# Substitutions in a minibinder against a 2Fe-2S ferredoxin-type protein

The target was a 2Fe-2S ferredoxin-type domain-containing protein from Pentapetalae.

Target sequence: VHRYLCTTATDSCNDKNEVEQTVSVTFVETDGTQKHAKVPVGTSMLEAALSNDIELEGACEGSCACSTCHLIVMDVDYYNKLLDPTDEENDMLDLAFGLTETSRLGCQIEAKPEIDGIRLALPGAT

Starting binder sequence: NFKRRYIRLAKEYLKPLLNYLSESLFIEIQRRFAEAYNYYRREVEEGRLSEEEAMRRLERELMELREEYIRRAQ

Modelled complex:
């Protein structure tokens, strides 16, 4: 640790007003393994999955030009909190394996405080 | 626009294959489609190709990819 101190250490070093806000997300992989992540607000679920070694494909790099980042929102209440999918997302979801009523593309879900605790299953996780 | 035209082609070419290819091959062909789309999208955005020429080349590449994966599934 450096010997210098923040000149306003008590005011700025632990100021919660300046801490990046995160969202708790659980990914359920195809074998049923649950992986928990703290995801910064504004981060897509595709980015979050890749950063946490989740086996999620992101072939179009978030451009909404593929369905390989298909995720299933496990709780309808959380699904209903998400922005409605665009026509482009719906068209790409038509190409997804294991499509469900709460399926979304991971690149189109952004972390926001309203979905703290959201649980996302990879297709085939039963 | 260019993305909308791509999406229409991708659905037309890939939806019939959804239950024909294995899941791994279907994910792979989608990766190849997306990579081709992103390449030509950038060519159009940067002014190196017209939208029409890029679409023509993209459609040809997607058709060739479709044929390749149908053969691999046999």
């Amino acid at each position: 640790v450096h010997r210098y101190l923040c000149t306003t250490a008590t005011d700025s070093c632990n100021d919660k007003n300046e801490v990046e806000q995160t969202v708790s997300v659980t990914f359920v992989e195809t074998d049923g393994t649950q992986k928990h992540a703290k995801v910064p607000v504004g981060t897509s679920m595709l980015e979050a999955a890749l950063s946490n070694d989740i086996e999620l494909e992101g072939a179009c790099e978030g451009s909404c030009a593929c369905s390989t980042c298909h995720l299933i929102v496990m709780d309808v209440d959380y699904y209903n909190k998400l922005l409605d999918p665009t026509d482009e997302e719906n068209d790409m979801l038509d190409l997804a394996f294991g499509l469900t009523e709460t399926s979304r593309l991971g690149c189109q879900i952004e972390a926001k405080p309203e979905i703290d605790g959201i649980r996302l299953a990879l297709p085939g996780a039963t | 626009n260019f993305k909308r035209r791509y999406i229409r082609l991708a659905k037309e070419y890939l939806k019939p294959l959804l239950n024909y290819l294995s899941e791994s091959l279907f994910i792979e062909i989608q990766r190849r489609f997306a990579e081709a789309y992103n390449y030509y999208r950038r060519e159009v955005e940067e002014g190196r190709l017209s939208e029409e020429e890029a679409m023509r080349r993209l459609e040809r590449e997607l058709m060739e990819l479709r044929e390749e994966y149908i053969r691999r599934a046999q």

All structures and changes in binding described here were computational predictions, and none was checked by experiment.

## Round 1: F26→W

The substitution F26→W, in binder helix 2, left computed binding about the same. The phenylalanine had rested against target L95 and F97. Tryptophan stayed against L95 and hydrogen-bonded to its backbone, but gave up F97, so gain and loss may have cancelled. The starting design remained the running best.

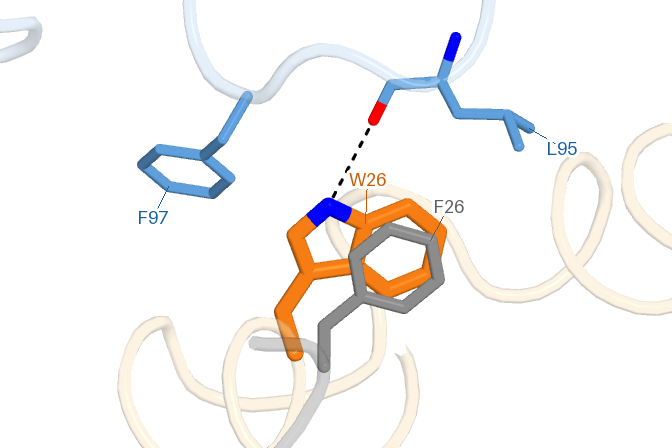
Binder substitution F26→W, with the old side chain in gray, the new one in orange, and target L95 and F97 in blue. Here and below, any dashes link polar atoms that lie close in one sampled model; a bond that most other predictions lack is treated as absent in the text.

## Round 2: I7→V, L18→K and E23→Q

With I7→V and L18→K in helix 1 and E23→Q in helix 2, the binder was predicted to bind better. V7 kept the contacts of isoleucine with target E88, D91 and M92, and Q23 touched target F97 as glutamate had. L18 had met only F97, whereas K18 also reached target L95 and hydrogen-bonded to the backbone of target D94 and A96.

Elsewhere, binder A34 and N38 gained contacts with target A65 and S63, respectively, while binder K3 lost a salt bridge to target E88. The new backbone bonds were a plausible benefit, but this round could not separate the substitutions. All three entered the running best.

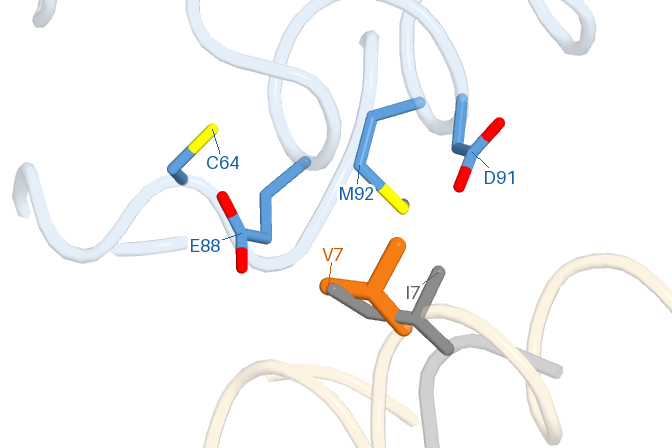
Binder substitution I7→V, with target C64, E88, D91 and M92.

## Round 3: Y37→E

Computed binding went up with Y37→E in helix 2. The tyrosine had lain against target A65, which glutamate hardly reached, so the local contacts did not explain the gain. Further along the helix, binder I27 picked up target T68 and binder Q30 picked up target C66, although binder Q23 and N38 lost contacts. Removing the ring may have let the helix settle differently against the target loop. E37 was carried forward.

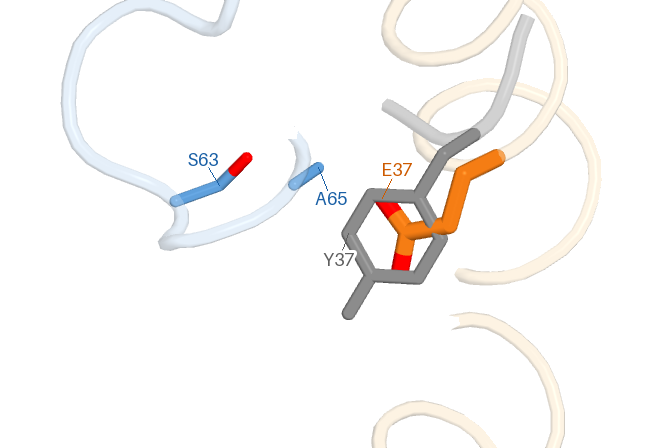
Binder substitution Y37→E, with target S63 and A65.

## Round 4: R31→F

R31→F, also in helix 2, was computed to be unfavorable. Arginine had touched target A59, and phenylalanine touched both A59 and E57. However, binder I27 came away from target E57 and T68, and binder Q30 from target C66. A rigid nonpolar ring beside an acidic loop residue may have cost its neighbors more than it contributed. R31 was retained.

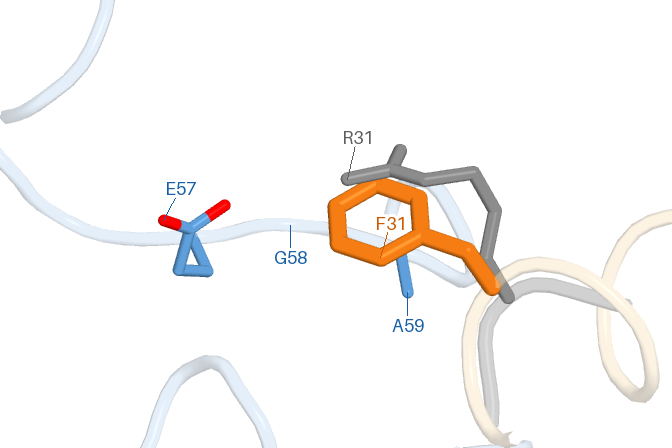
Binder substitution R31→F, with target E57, G58 and A59.

## Round 5: R4→K

In helix 1, R4→K made no appreciable difference to predicted binding. Lysine preserved the positive charge and the contact with target E88, but lacked arginine's salt bridge to target D87. That particular bridge therefore seemed to contribute little. The running best kept R4.

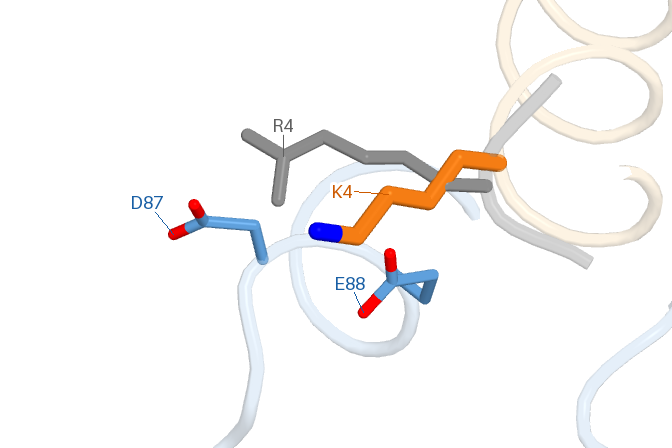
Binder substitution R4→K, with target D87 and E88.

## Round 6: Y6→H

The helix 1 variant Y6→H was far inferior by the score. Histidine still touched target A65 but did not reproduce the tyrosine's hydrogen bond to its backbone, probably because the shorter side chain could not reach. Binder K3 also lost its bond to the backbone of target S63, and the salt bridge to target D94 passed from binder K11 to K15, suggesting a shift along the helix. Y6 stayed.

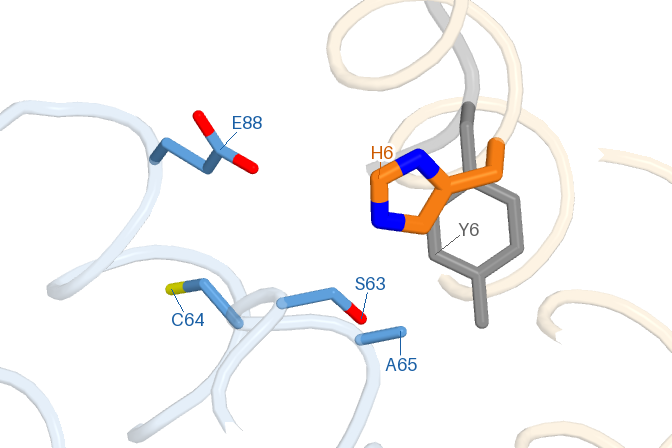
Binder substitution Y6→H, with target S63, C64, A65 and E88.

## Round 7: K3→H

K3→H, near the start of helix 1, was computed to be favorable. Lysine had hydrogen-bonded to the backbone of target S63. Histidine bonded to the backbone of both S63 and C64 and also leaned against target A65, while binder Q23 regained target F97. A compact polar ring may suit this loop because it offers hydrogen bonding and a flat contact surface together. H3 joined the running best.

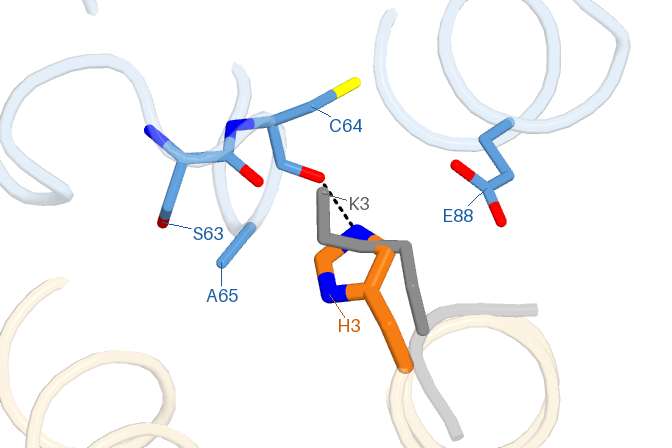
Binder substitution K3→H, with target S63, C64, A65 and E88.

## Round 8: K18→F

Computed binding went down with K18→F in helix 1. Phenylalanine covered the same target residues as lysine, namely L95, A96 and F97, but the hydrogen bonds to the backbone of target D94 and A96 disappeared. Lysine can lay its carbon chain along a nonpolar surface while its amino group bonds to carbonyls, and that second role appeared to matter here. K18 was kept.

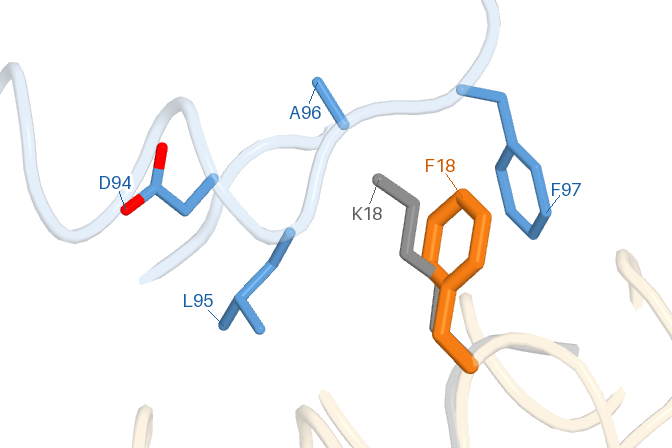
Binder substitution K18→F, with target D94, L95, A96 and F97.

## Round 9: L14→W

A binder carrying L14→W in helix 1 was predicted to bind much worse. Leucine had touched only target L95, whereas tryptophan also reached target C66 and M92. Yet binder R4 and V7 both lost their close fit with target E88, as did binder K11 with target D94. The bulky ring may have wedged the helix away from the target, and it was not adopted.

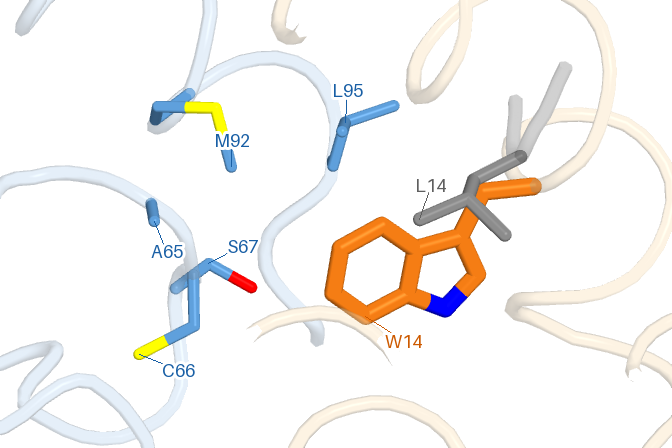
Binder substitution L14→W, with target A65, C66, S67, M92 and L95.

## Round 10: Y6→H, V7→I and I27→R

Together, Y6→H and V7→I in helix 1 and I27→R in helix 2 sent computed binding sharply down. H6 bonded to the backbone of target C64 instead of A65, while binder H3 lost its own bond to C64 and its contact with A65. I7 no longer touched target D91. R27 exchanged isoleucine's fit against target E57 and T68 for a salt bridge to E57.

Y6→H was a likely contributor, given round 6, but the effects of the other two were not isolated. None was carried forward.

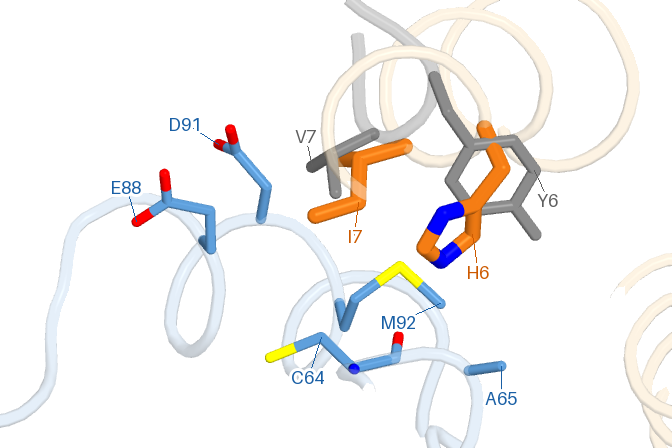
Binder substitutions V7→I and Y6→H, with target C64, A65, E88, D91 and M92.

## Round 11: L14→V

L14→V was computed to be strongly unfavorable. The shorter valine lost target L95 and found no other stable partner. Binder K15 and Q30 came into contact with L95, but binder V7, I27 and Q30 lost target E88, T68 and C66, respectively. Taken with the tryptophan result, this suggested that position 14 needed a closely matched size to seat the binder. Leucine remained.

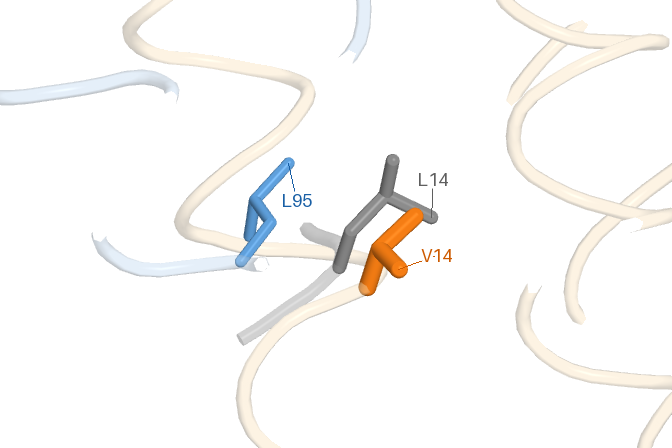
Binder substitution L14→V, with target L95.

## Round 12: K15→L

The design with K15→L in helix 1 was superior by the score. Lysine had only grazed target D94 and L95, whereas leucine settled against L95, with no contact changes elsewhere. The likely benefit was fuller burial of this hydrophobic target side chain, already flanked by binder L14, K18 and F26. L15 became part of the running best.

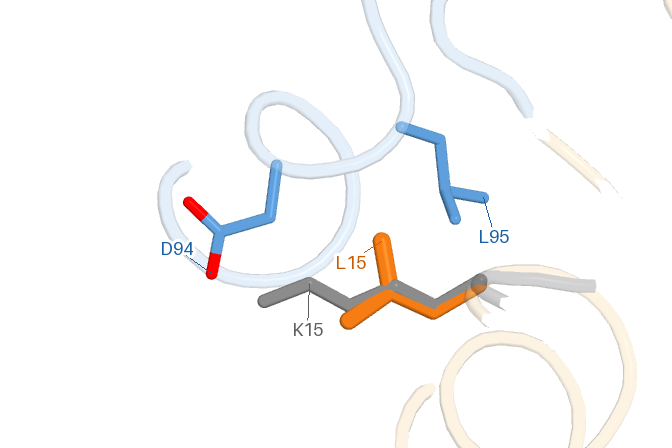
Binder substitution K15→L, with target D94 and L95.

## Round 13: Y6→H

Y6→H, now made in a binder containing H3 and L15, lowered computed binding by a wide margin. As in round 6, histidine touched target A65 without bonding to its backbone. Binder H3 lost its bond to target C64 and its contact with A65, and new contacts, such as binder A10 with target M92, did not compensate. Tyrosine seemed both to grip the loop and to help position residue 3, and it was retained.

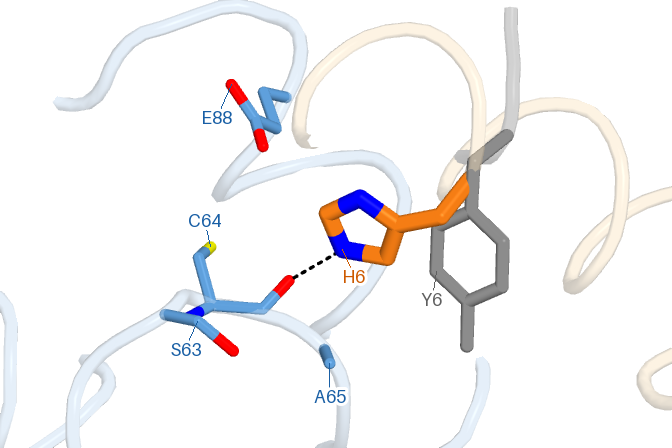
Binder substitution Y6→H, with target S63, C64, A65 and E88.

## Round 14: H3→K, K18→I and E46→S

The combination of H3→K and K18→I in helix 1 with E46→S in helix 2 was predicted to bind far worse. K3 bonded to the backbone of target S63 in place of C64 and lacked the ring's contacts with C64 and A65. I18 kept target L95 but lost F97 and the backbone bonds to D94 and A96. Binder position 46 had no lasting contact with the target in either form.

Rounds 7 and 8 pointed to positions 3 and 18 as the probable causes, though their shares were unknown. The running best was unchanged.

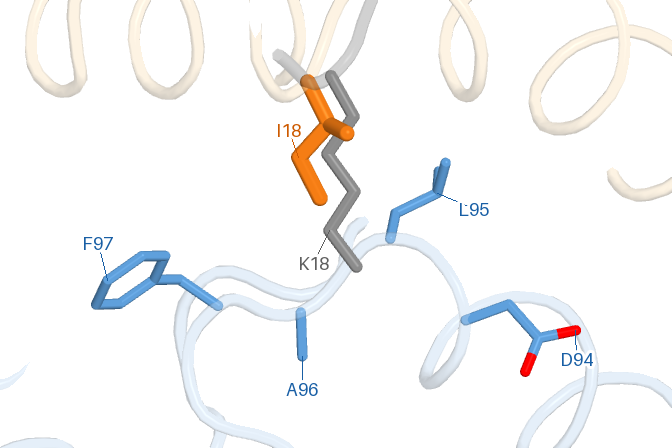
Binder substitution K18→I, with target D94, L95, A96 and F97.

## Round 15: H3→M, L15→K and N19→W

H3→M, L15→K and N19→W, all in helix 1, gave a design that was greatly inferior by the score. M3 lay against target S63 and C64 without histidine's backbone hydrogen bond. K15 only brushed target L95, undoing the contact gained in round 12, while W19 met target F97 more fully than asparagine had. Binder Q30 also lost target C66. The losses plausibly outweighed any benefit from W19, which was not tested alone, and the set was dropped.

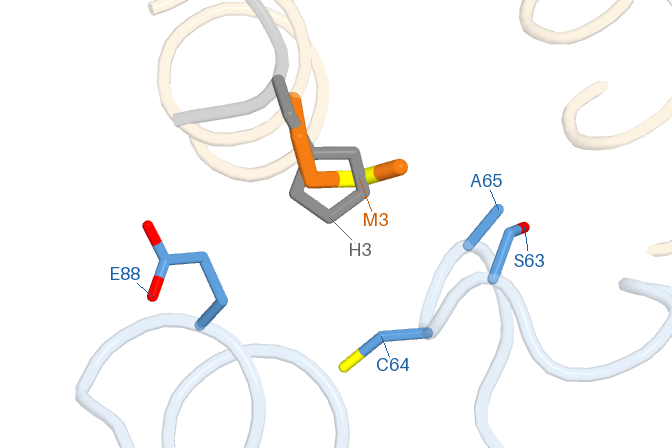
Binder substitution H3→M, with target S63, C64, A65 and E88.

## Round 16: H3→E, R31→P and A34→R

Computed binding fell steeply with H3→E in helix 1 and R31→P and A34→R in helix 2. E3 scarcely reached target S63 and C64, and the bond to the C64 backbone was gone. P31 lost target A59, and R34 traded alanine's contact with target C60 for a hydrogen bond to S63 and a contact with A65. Binder Y6 also lost its bond to the target A65 backbone.

A charged glutamate side chain cannot donate hydrogen bonds, and proline tends to disrupt helices, but no single cause could be assigned. None of the three was kept.

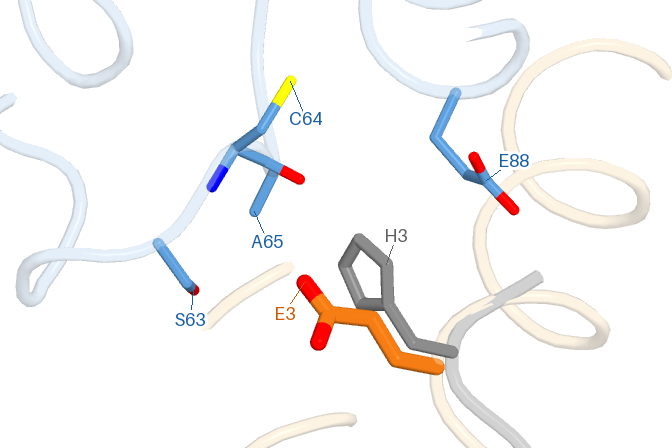
Binder substitution H3→E, with target S63, C64, A65 and E88.

## The final design

The best design overall was the one made in round 12. It carried K3→H, I7→V, K15→L, L18→K, E23→Q and Y37→E, had a confidently modelled interface, and was predicted to bind far better than the starting design.

Final binder sequence: NFHRRYVRLAKEYLLPLKNYLSQSLFIEIQRRFAEAENYYRREVEEGRLSEEEAMRRLERELMELREEYIRRAQ

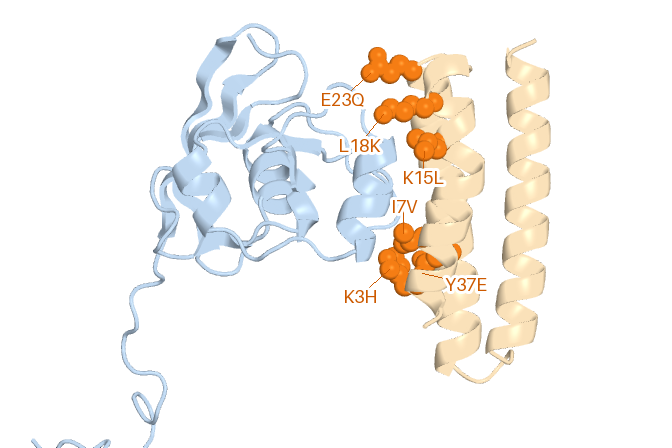
The final complex, with the target in pale blue, the binder in pale orange and the side chains that differ from the start as orange spheres.

## What the predictions favored against this target

At the target loop around C64 and A65, the predictions favored polar rings able to hydrogen-bond to the backbone: histidine at binder position 3 and tyrosine at position 6. Around target L95 and F97, they favored nonpolar cover, with leucines at binder positions 14 and 15 and an aromatic residue at 26, where phenylalanine and tryptophan served about equally. Lysine at 18 added both surface contact and bonds to the backbone of target D94 and A96.

Other contacts were less directly tested. Binder R4 and K11 formed salt bridges with the target's acidic helix, R4 with E88 and K11 with D91 and D94, while binder V7 sat against target M92. On helix 2, Q30 hydrogen-bonded to target S67, and I27, R31 and A34 lined target E57, A59 and C60, respectively. At binder position 37, glutamate was preferred to tyrosine despite making little contact.

The predictions argued most strongly against histidine at binder position 6 and against either enlarging L14 to tryptophan or shrinking it to valine. They also disfavored phenylalanine at 18 or 31. A side chain that touched more of the target was no advantage when its neighbors lost their hold, as with W14 and F31.